Student: The target is a bacterial CoA-binding domain-containing protein: MSKNKQTVAVLGASPKPQRYSNKAVNLLLEHGHHVIPVHPAIAEIGGLTVVASVAEIGMKVDTLTLYVSETLSNPLIGDILALNPGRVIFNPGTENPTLKSALEQQGISAEEACTLVLLNTGQF

The starting binder is a nanobody: EVQLVESGGGLVQTGDSLRLSCAASGSTSNFESMAWFRQAPGKQRELVARVFLSGTTIYADFAKVRFTISRDTAKQTVYLQMSSLRPEDTAVYYCAVVYDWVLYWGQGTQVTVSS

Predicted complex (target, then binder):
């Protein structure tokens, strides 16, 4: 593994410490990743400026990790495909078969996994 | 459907001020945020400023001192007051709004700052 540092977008990031998406932002930072938190109504999380939409991201994203339900991610499928991330992680409760199929048709890796578990086990 | 109409662009001289406005329609609810972006020729579109429904604002570093964003929630309108304009501010300025997690763009208004 010659490079471990990734650019990671966290869709559905939260400032609340008890939320899994907040724990994921913090753990990703602890592992040395570049983190882009995404939420339409939040300005800042843990000193990071929050991006209001995946459509605003102007740089290559290695991993998009989802913390939003299928209902919220369905209208965003076009924007997620345009982002063209290296992979998408569907955390528990975020599964979206339509989005997953669209990602696979574009050659984007899609996996159903817990981001925290992947990080804590060295599998991220 | 969400529609955005920008106005207030034009040709001005270095040191001038200019006020952009953008009226949004087609939503029965308030927008979560309203923003201005800009795109200079050959460059990527970049955030200038964003204002949230709460009144919280975010500015790009280049805009923090010279530009002010504000919104009139009753009119669903967002403004960008630009002062001390420079040639490097020359760009197409785009209004953007977020409604129900989806970003919508205006058509843009040209701002040209001559030396």
């Amino acid at each position: 593994m010659s490079k471990n540092k990734q650019t990671v977008a966290v869709l559905g990031a939260s400032p609340k410490p008890q939320r899994y998406s907040n724990k994921a932002v913090n753990l990703l930072l602890e592992h040395g990743h570049h983190v882009i938190p995404v939420h339409p109504a939040i300005a800042e999380i843990g000193g990071l400026t929050v991006v209001a939409s995946v459509a605003e991201i102007g740089m290559k994203v290695d991993t998009l990790t989802l913390y939003v339900s299928e209902t919220l991610s369905n209208p965003l499928i076009g924007d997620i495909l345009a982002l063209n991330p290296g992979r998408v992680i569907f955390n528990p409760g975020t599964e979206n078969p339509t989005l997953k199929s669209a990602l696979e048709q574009q050659g984007i890796s899609a996996e159903e996994a817990c981001t925290l578990v992947l990080l804590n086990t060295g599998q991220f | 459907e969400v529609q955005l109409v920008e106005s207030g662009g034009g040709l001005v001289q270095t040191g001038d001020s200019l006020r952009l406005s953008c009226a949004a329609s087609g939503s029965t609810s308030n927008f979560e945020s309203m923003a201005w972006f800009r795109q200079a020729p050959g460059k990527q579109r970049e955030l200038v400023a964003r204002v949230f429904l709460s009144g919280t604002t975010i500015y790009a570093d280049f805009a923090k001192v010279r530009f002010t964003i504000s919104r009139d929630t009753a009119k669903q309108t967002v403004y960008l007051q630009m002062s001390s304009l420079r040639p490097e501010d020359t760009a197409v300025y785009y209004c953007a709004v977020v409604y129900d997690w989806v970003l919508y763009w205006g058509q843009g208004t040209q701002v040209t700052v001559s030396s």

What is the site like?

Tutor: It includes a loop from His39 to Ala43, a stretch from Ala52 to the acidic Glu56, and a nonpolar patch with Leu11, Val68 and Leu72. Numbering is sequential along each chain, not an antibody scheme. All structures and outcomes here are computed predictions, and real binding may differ.

Student: The starting design is our reference. Its CDR1 residue Glu32 rests against target Pro40. What does E32Q do?

Tutor: The variant ranks about the same. Gln32 keeps that contact, so the charge seems dispensable here. The reference stays.

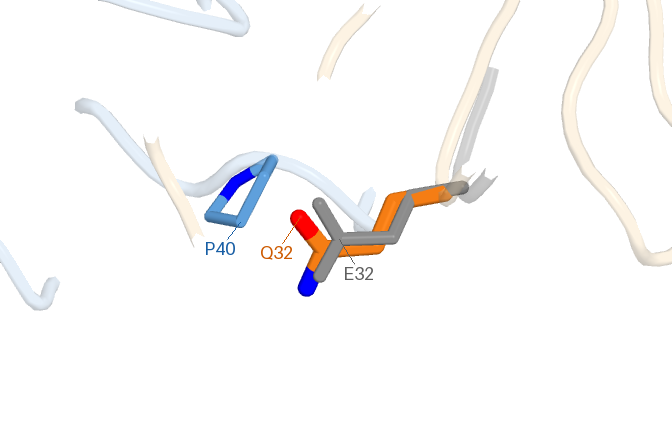
E32Q beside target Pro40, with the old side chain gray, the new one orange and target residues blue. These views use one predicted model apiece and draw its polar contacts as dashes; a bond that most other predictions lack is treated as absent in the text.

Student: What about S33L, F52Y and L103Q? Ser33 grazes target Pro40, Phe52 in CDR2 covers target Ala41, Ile42 and Ala43, and Leu103 in CDR3 meets target Ser53 and Glu56.

Tutor: The predicted effect is strongly negative. No reliable pose emerges, so there are no contacts to explain it or single out an edit.

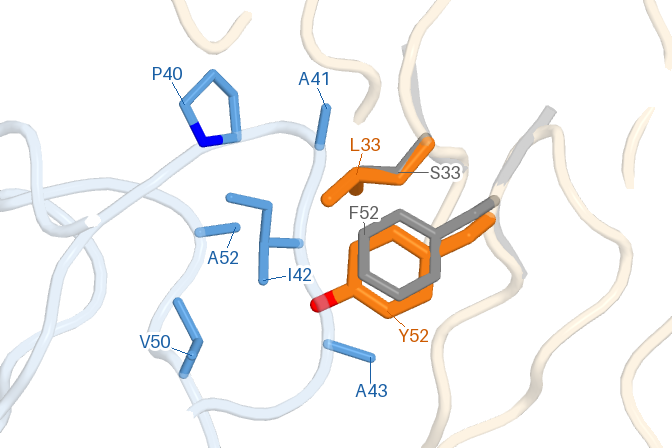
F52Y and S33L near target Pro40 to Ala43.

Student: And F52W, V98L and L103M? That changes the same Phe52 and Leu103, plus Val98, which touches target Pro40.

Tutor: This one ranks far worse, again without a dependable pose. Larger side chains might crowd the interface, but that is a guess.

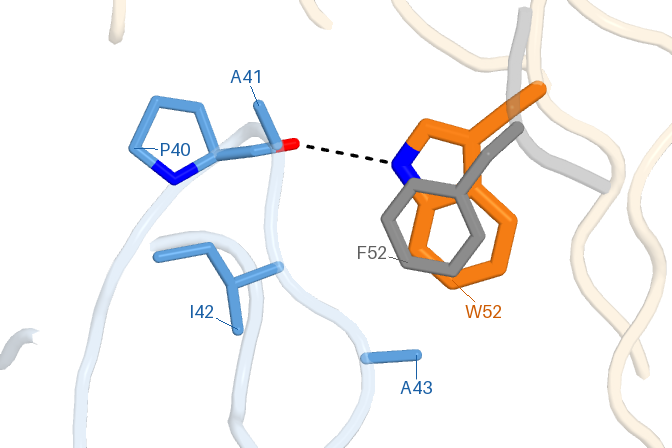
F52W with target Pro40 to Ala43.

Student: Now E32D, F52Y and T57I. Glu32 and Phe52 lie along the target's Pro40 loop, while Thr57 has no steady contact.

Tutor: The variant is predicted to bind better and becomes the reference. Asp32 and Tyr52 keep their predecessors' contacts, and Ile57 makes no lasting one, so the source of the gain is unclear. Tyrosine evidently can fit at 52.

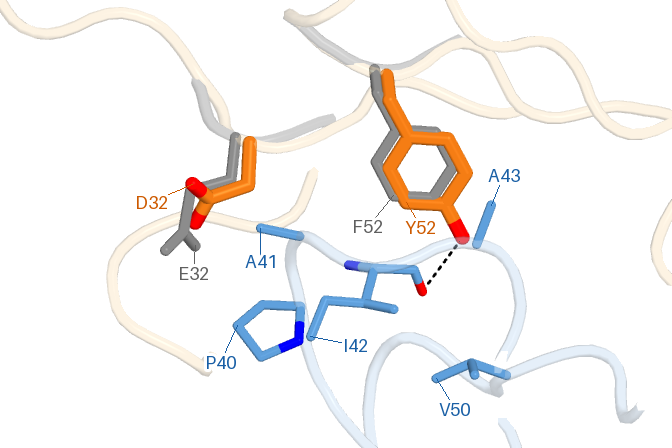
F52Y and E32D alongside target Pro40 to Ala43.

Student: Trp101 in CDR3 touches target Leu11, Gly12, His39, Pro40, Val68 and Leu72. How does W101I fare?

Tutor: It is expected to be a much weaker binder. Ile101 keeps Pro40 and Leu72 and picks up Leu76, but loses the rest. It probably cannot fill the space that the broad indole ring occupies.

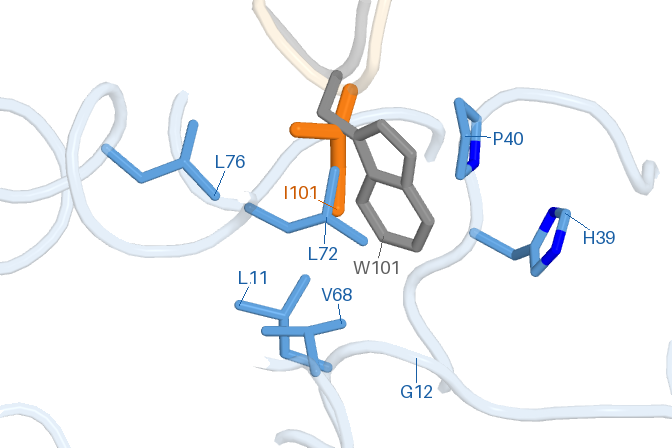
W101I among target Leu11, His39, Pro40, Val68, Leu72 and Leu76.

Student: What if V98N replaces the valine touching target Pro40?

Tutor: The predicted effect is negative. Asn98 still touches Pro40, but binder Asp32 no longer does. In this setting, the amide may pay for leaving water without gaining a hydrogen bond to the target.

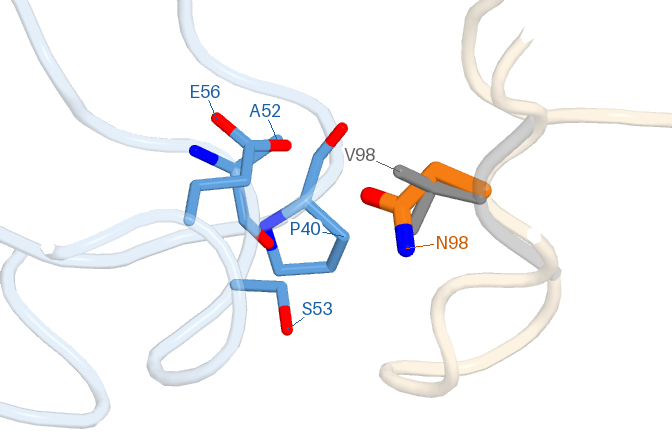
V98N near target Pro40 and Ala52.

Student: Thr28 in CDR1 has no steady target contact. What happens with T28S?

Tutor: The ranking is essentially unchanged, and the reference stays. Ser28 is also away from the target, so the missing methyl probably matters little.

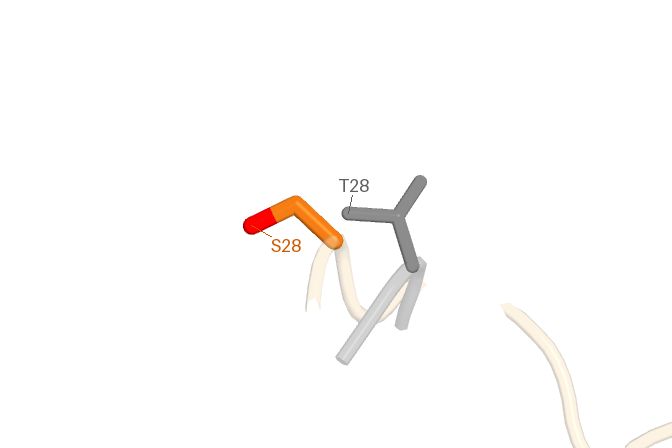
T28S, with no target residue close enough to draw.

Student: Back to Trp101, which spans target Leu11, Pro40, Val68 and their neighbours. How about W101L?

Tutor: It is predicted to bind far worse. Leu101 reaches only Pro40, Leu72 and Leu76, and a new contact between binder Val102 and target Pro75 does not compensate. Being hydrophobic seems insufficient without the size and shape.

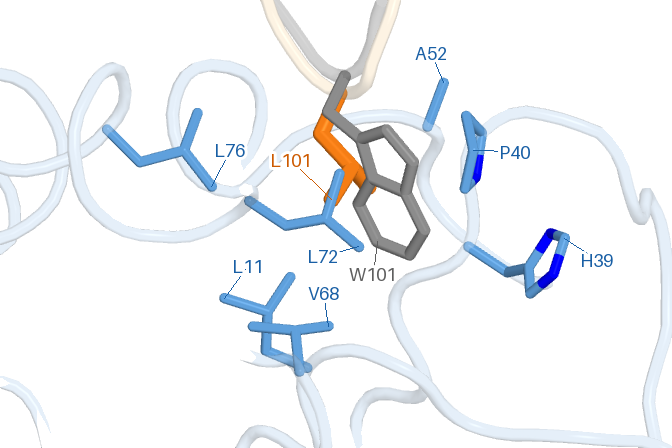
W101L among target Leu11, His39, Pro40, Val68, Leu72 and Leu76.

Student: Next come D32E, V98N and D100F. Asp32 and Val98 both touch target Pro40, and Asp100 has no steady partner.

Tutor: The predicted effect is positive, making this the reference. Glu32 reaches Pro40 and Ala41, Asn98 hydrogen-bonds to the backbone of target Ala52, and Val102 meets target Pro75. Phe100 makes no steady contact. Since V98N alone ranks worse, its surroundings may matter, or the other edits may outweigh it.

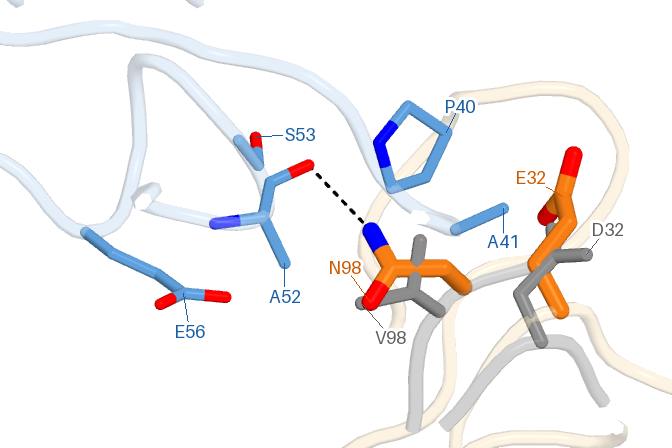
V98N and D32E near target Pro40, Ala41 and Ala52.

Student: What of I58L, W101V and V102T? Ile58 brushes target Ala43, Trp101 sits in the nonpolar patch, and Val102 touches target Pro75.

Tutor: The variant ranks far worse. Leu58 meets target Thr49, Val101 touches only Leu76, and Thr102 hardly reaches Pro75. Binder Glu32 and Asn98 both lose Pro40. Removing tryptophan is the likely cause, given the single edits there, though the others may contribute.

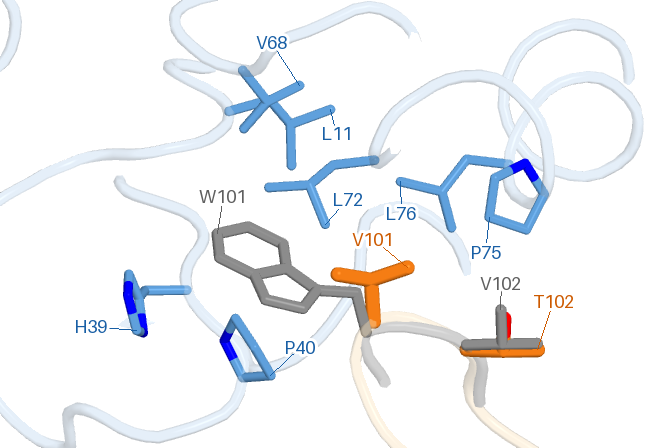
W101V and V102T near target Leu11, Val68, Leu72, Pro75 and Leu76.

Student: And S29F, E32D and L53D? Of those binder residues, only Glu32 has steady contacts, with target Pro40 and Ala41.

Tutor: A much weaker binder is expected. Asp32 keeps both contacts and the other two make none, so contacts do not explain it. Asp32 is tolerated in an earlier reference, which suggests that Phe29 or Asp53 may disturb the binder's loops.

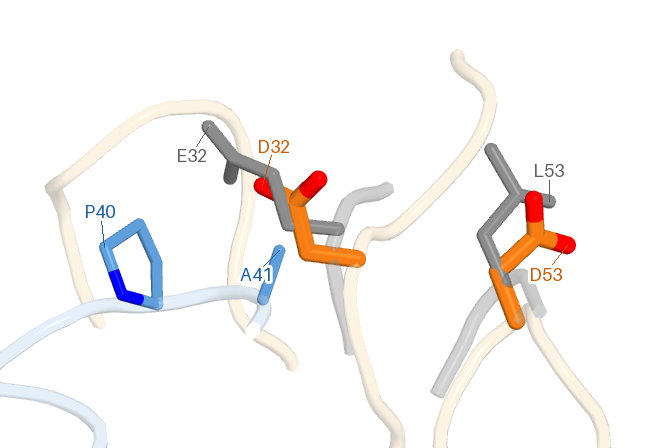
E32D and L53D, with target Pro40 and Ala41.

Student: Ser33 only skims target Pro40 and Ala52. What does S33N do?

Tutor: It is predicted to bind better and becomes the reference. Asn33 hydrogen-bonds to the backbone of Pro40, plausibly because its amide reaches farther than serine's hydroxyl. The gain comes even though Asn98 loses its hydrogen bond and Leu103 leaves target Glu56.

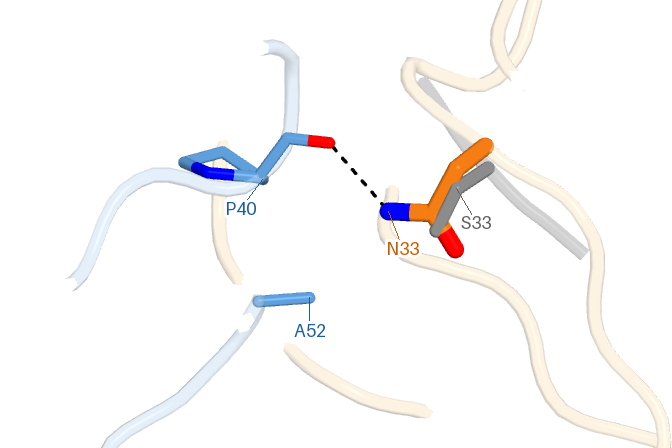
S33N beside target Pro40 and Ala52.

Student: Consider E32A, Y52H and L103I. Glu32 touches target Pro40 and Ala41, Tyr52 covers target Pro40 through Ala43, and Leu103 meets target Ser53.

Tutor: The predicted effect is large and negative. Ala32 keeps only Ala41, and Ile103 keeps Ser53. His52 touches Ala43 and hydrogen-bonds to the Ala41 backbone, but loses Pro40 and Ile42. Other contacts shift too. Thinner coverage of the loop may be responsible, though no edit is isolated.

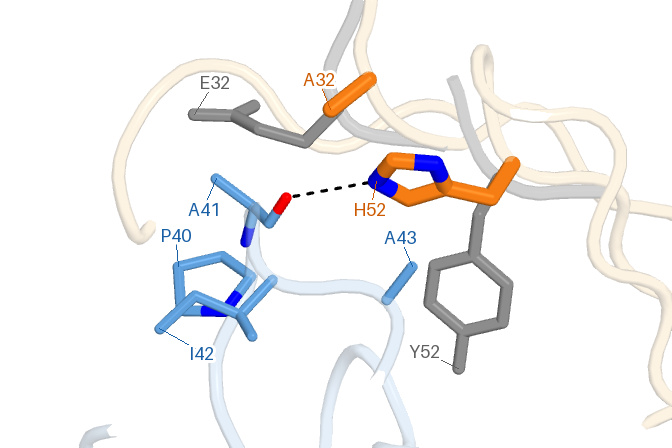
Y52H and E32A by target Pro40 to Ala43, with the old binder laid onto the new pose.

Student: Arg50 in CDR2 lies against target Ala52 and forms a salt bridge with target Glu56. What about R50K?

Tutor: It ranks far worse. Lys50 keeps the salt bridge but loses Ala52, and binder Tyr52 slips off target Pro40. Charge alone appears insufficient: arginine's flat guanidinium group may provide packing and help position its neighbours.

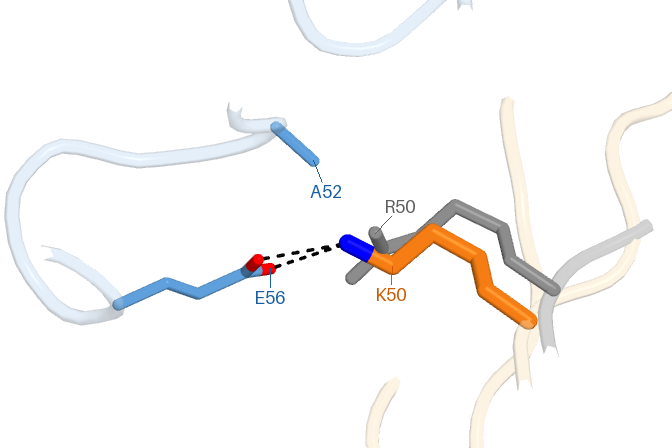
R50K with target Ala52 and Glu56.

Student: Asn98 now just touches target Pro40. How does N98L compare?

Tutor: It is expected to be a weaker binder. Leu98 adds contact with target Ala52, while Leu103 trades target Ser53 for Glu56. Leucine may be too bulky here, nudging CDR3 aside.

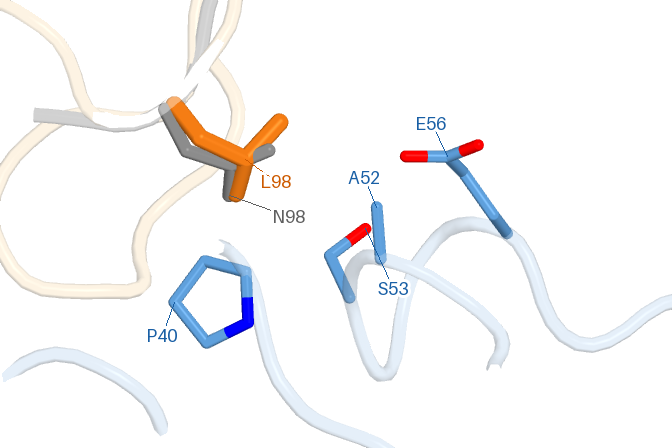
N98L near target Pro40, Ala52, Ser53 and Glu56.

Student: What about E32M, R50I and I58M? Glu32 touches target Pro40 and Ala41, Arg50 meets target Ala52 and Glu56, and Ile58 touches target Ala43.

Tutor: The variant is predicted to bind far worse and has no trustworthy pose. Isoleucine cannot form the salt bridge, making R50I a reasonable suspect, but the edits cannot be separated.

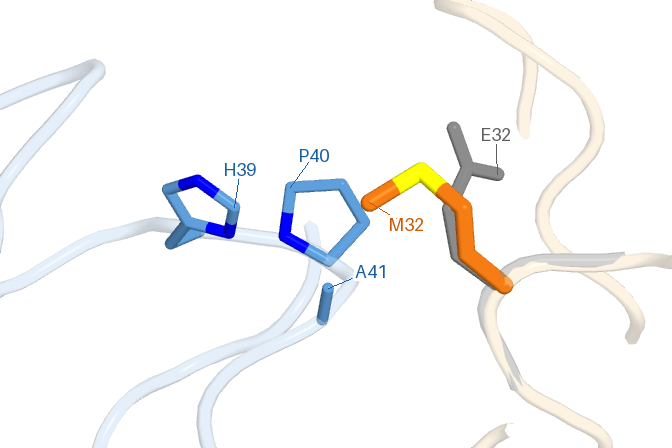
E32M near target His39, Pro40 and Ala41, with the variant laid onto the earlier design's pose.

Student: Which design is best overall?

Tutor: The reference that gains Asn33: EVQLVESGGGLVQTGDSLRLSCAASGSTSNFENMAWFRQAPGKQRELVARVYLSGTIIYADFAKVRFTISRDTAKQTVYLQMSSLRPEDTAVYYCAVNYFWVLYWGQGTQVTVSS

It carries S33N, F52Y, T57I, V98N and D100F, with position 32 back to glutamate. It ranks far better than the start, and its interface is confidently predicted.

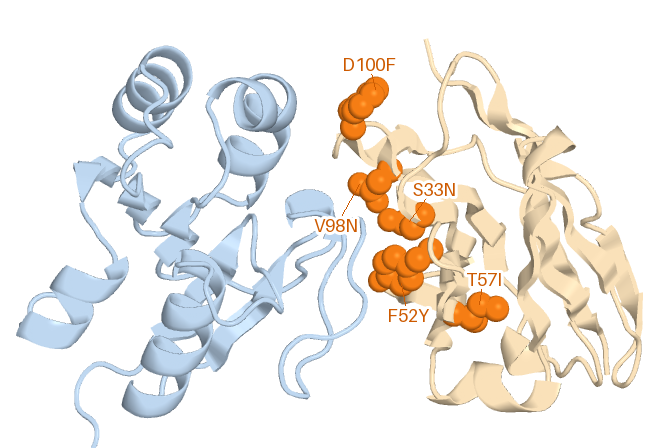
The final complex, with the target pale blue, the binder pale orange and side chains differing from the start as orange spheres.

Student: So what does this target want from a binder?

Tutor: The predictions favor tryptophan at binder position 101, filling the patch around target Leu11, Val68 and Leu72, and arginine at 50, meeting target Ala52 and Glu56. Along the target's Pro40 loop, they favor asparagine at 33 for a backbone hydrogen bond and a tyrosine or phenylalanine ring at 52. Binder Ile58, Val102 and Leu103 add contacts, though none is tested alone.

Position 32 tolerates glutamate, glutamine or aspartate. Position 98 seems to suit a compact side chain, with valine or asparagine depending on context. The predictions argue against smaller aliphatic residues at 101, lysine at 50 and leucine at 98, and for caution even with loop residues that make no steady contact with the target.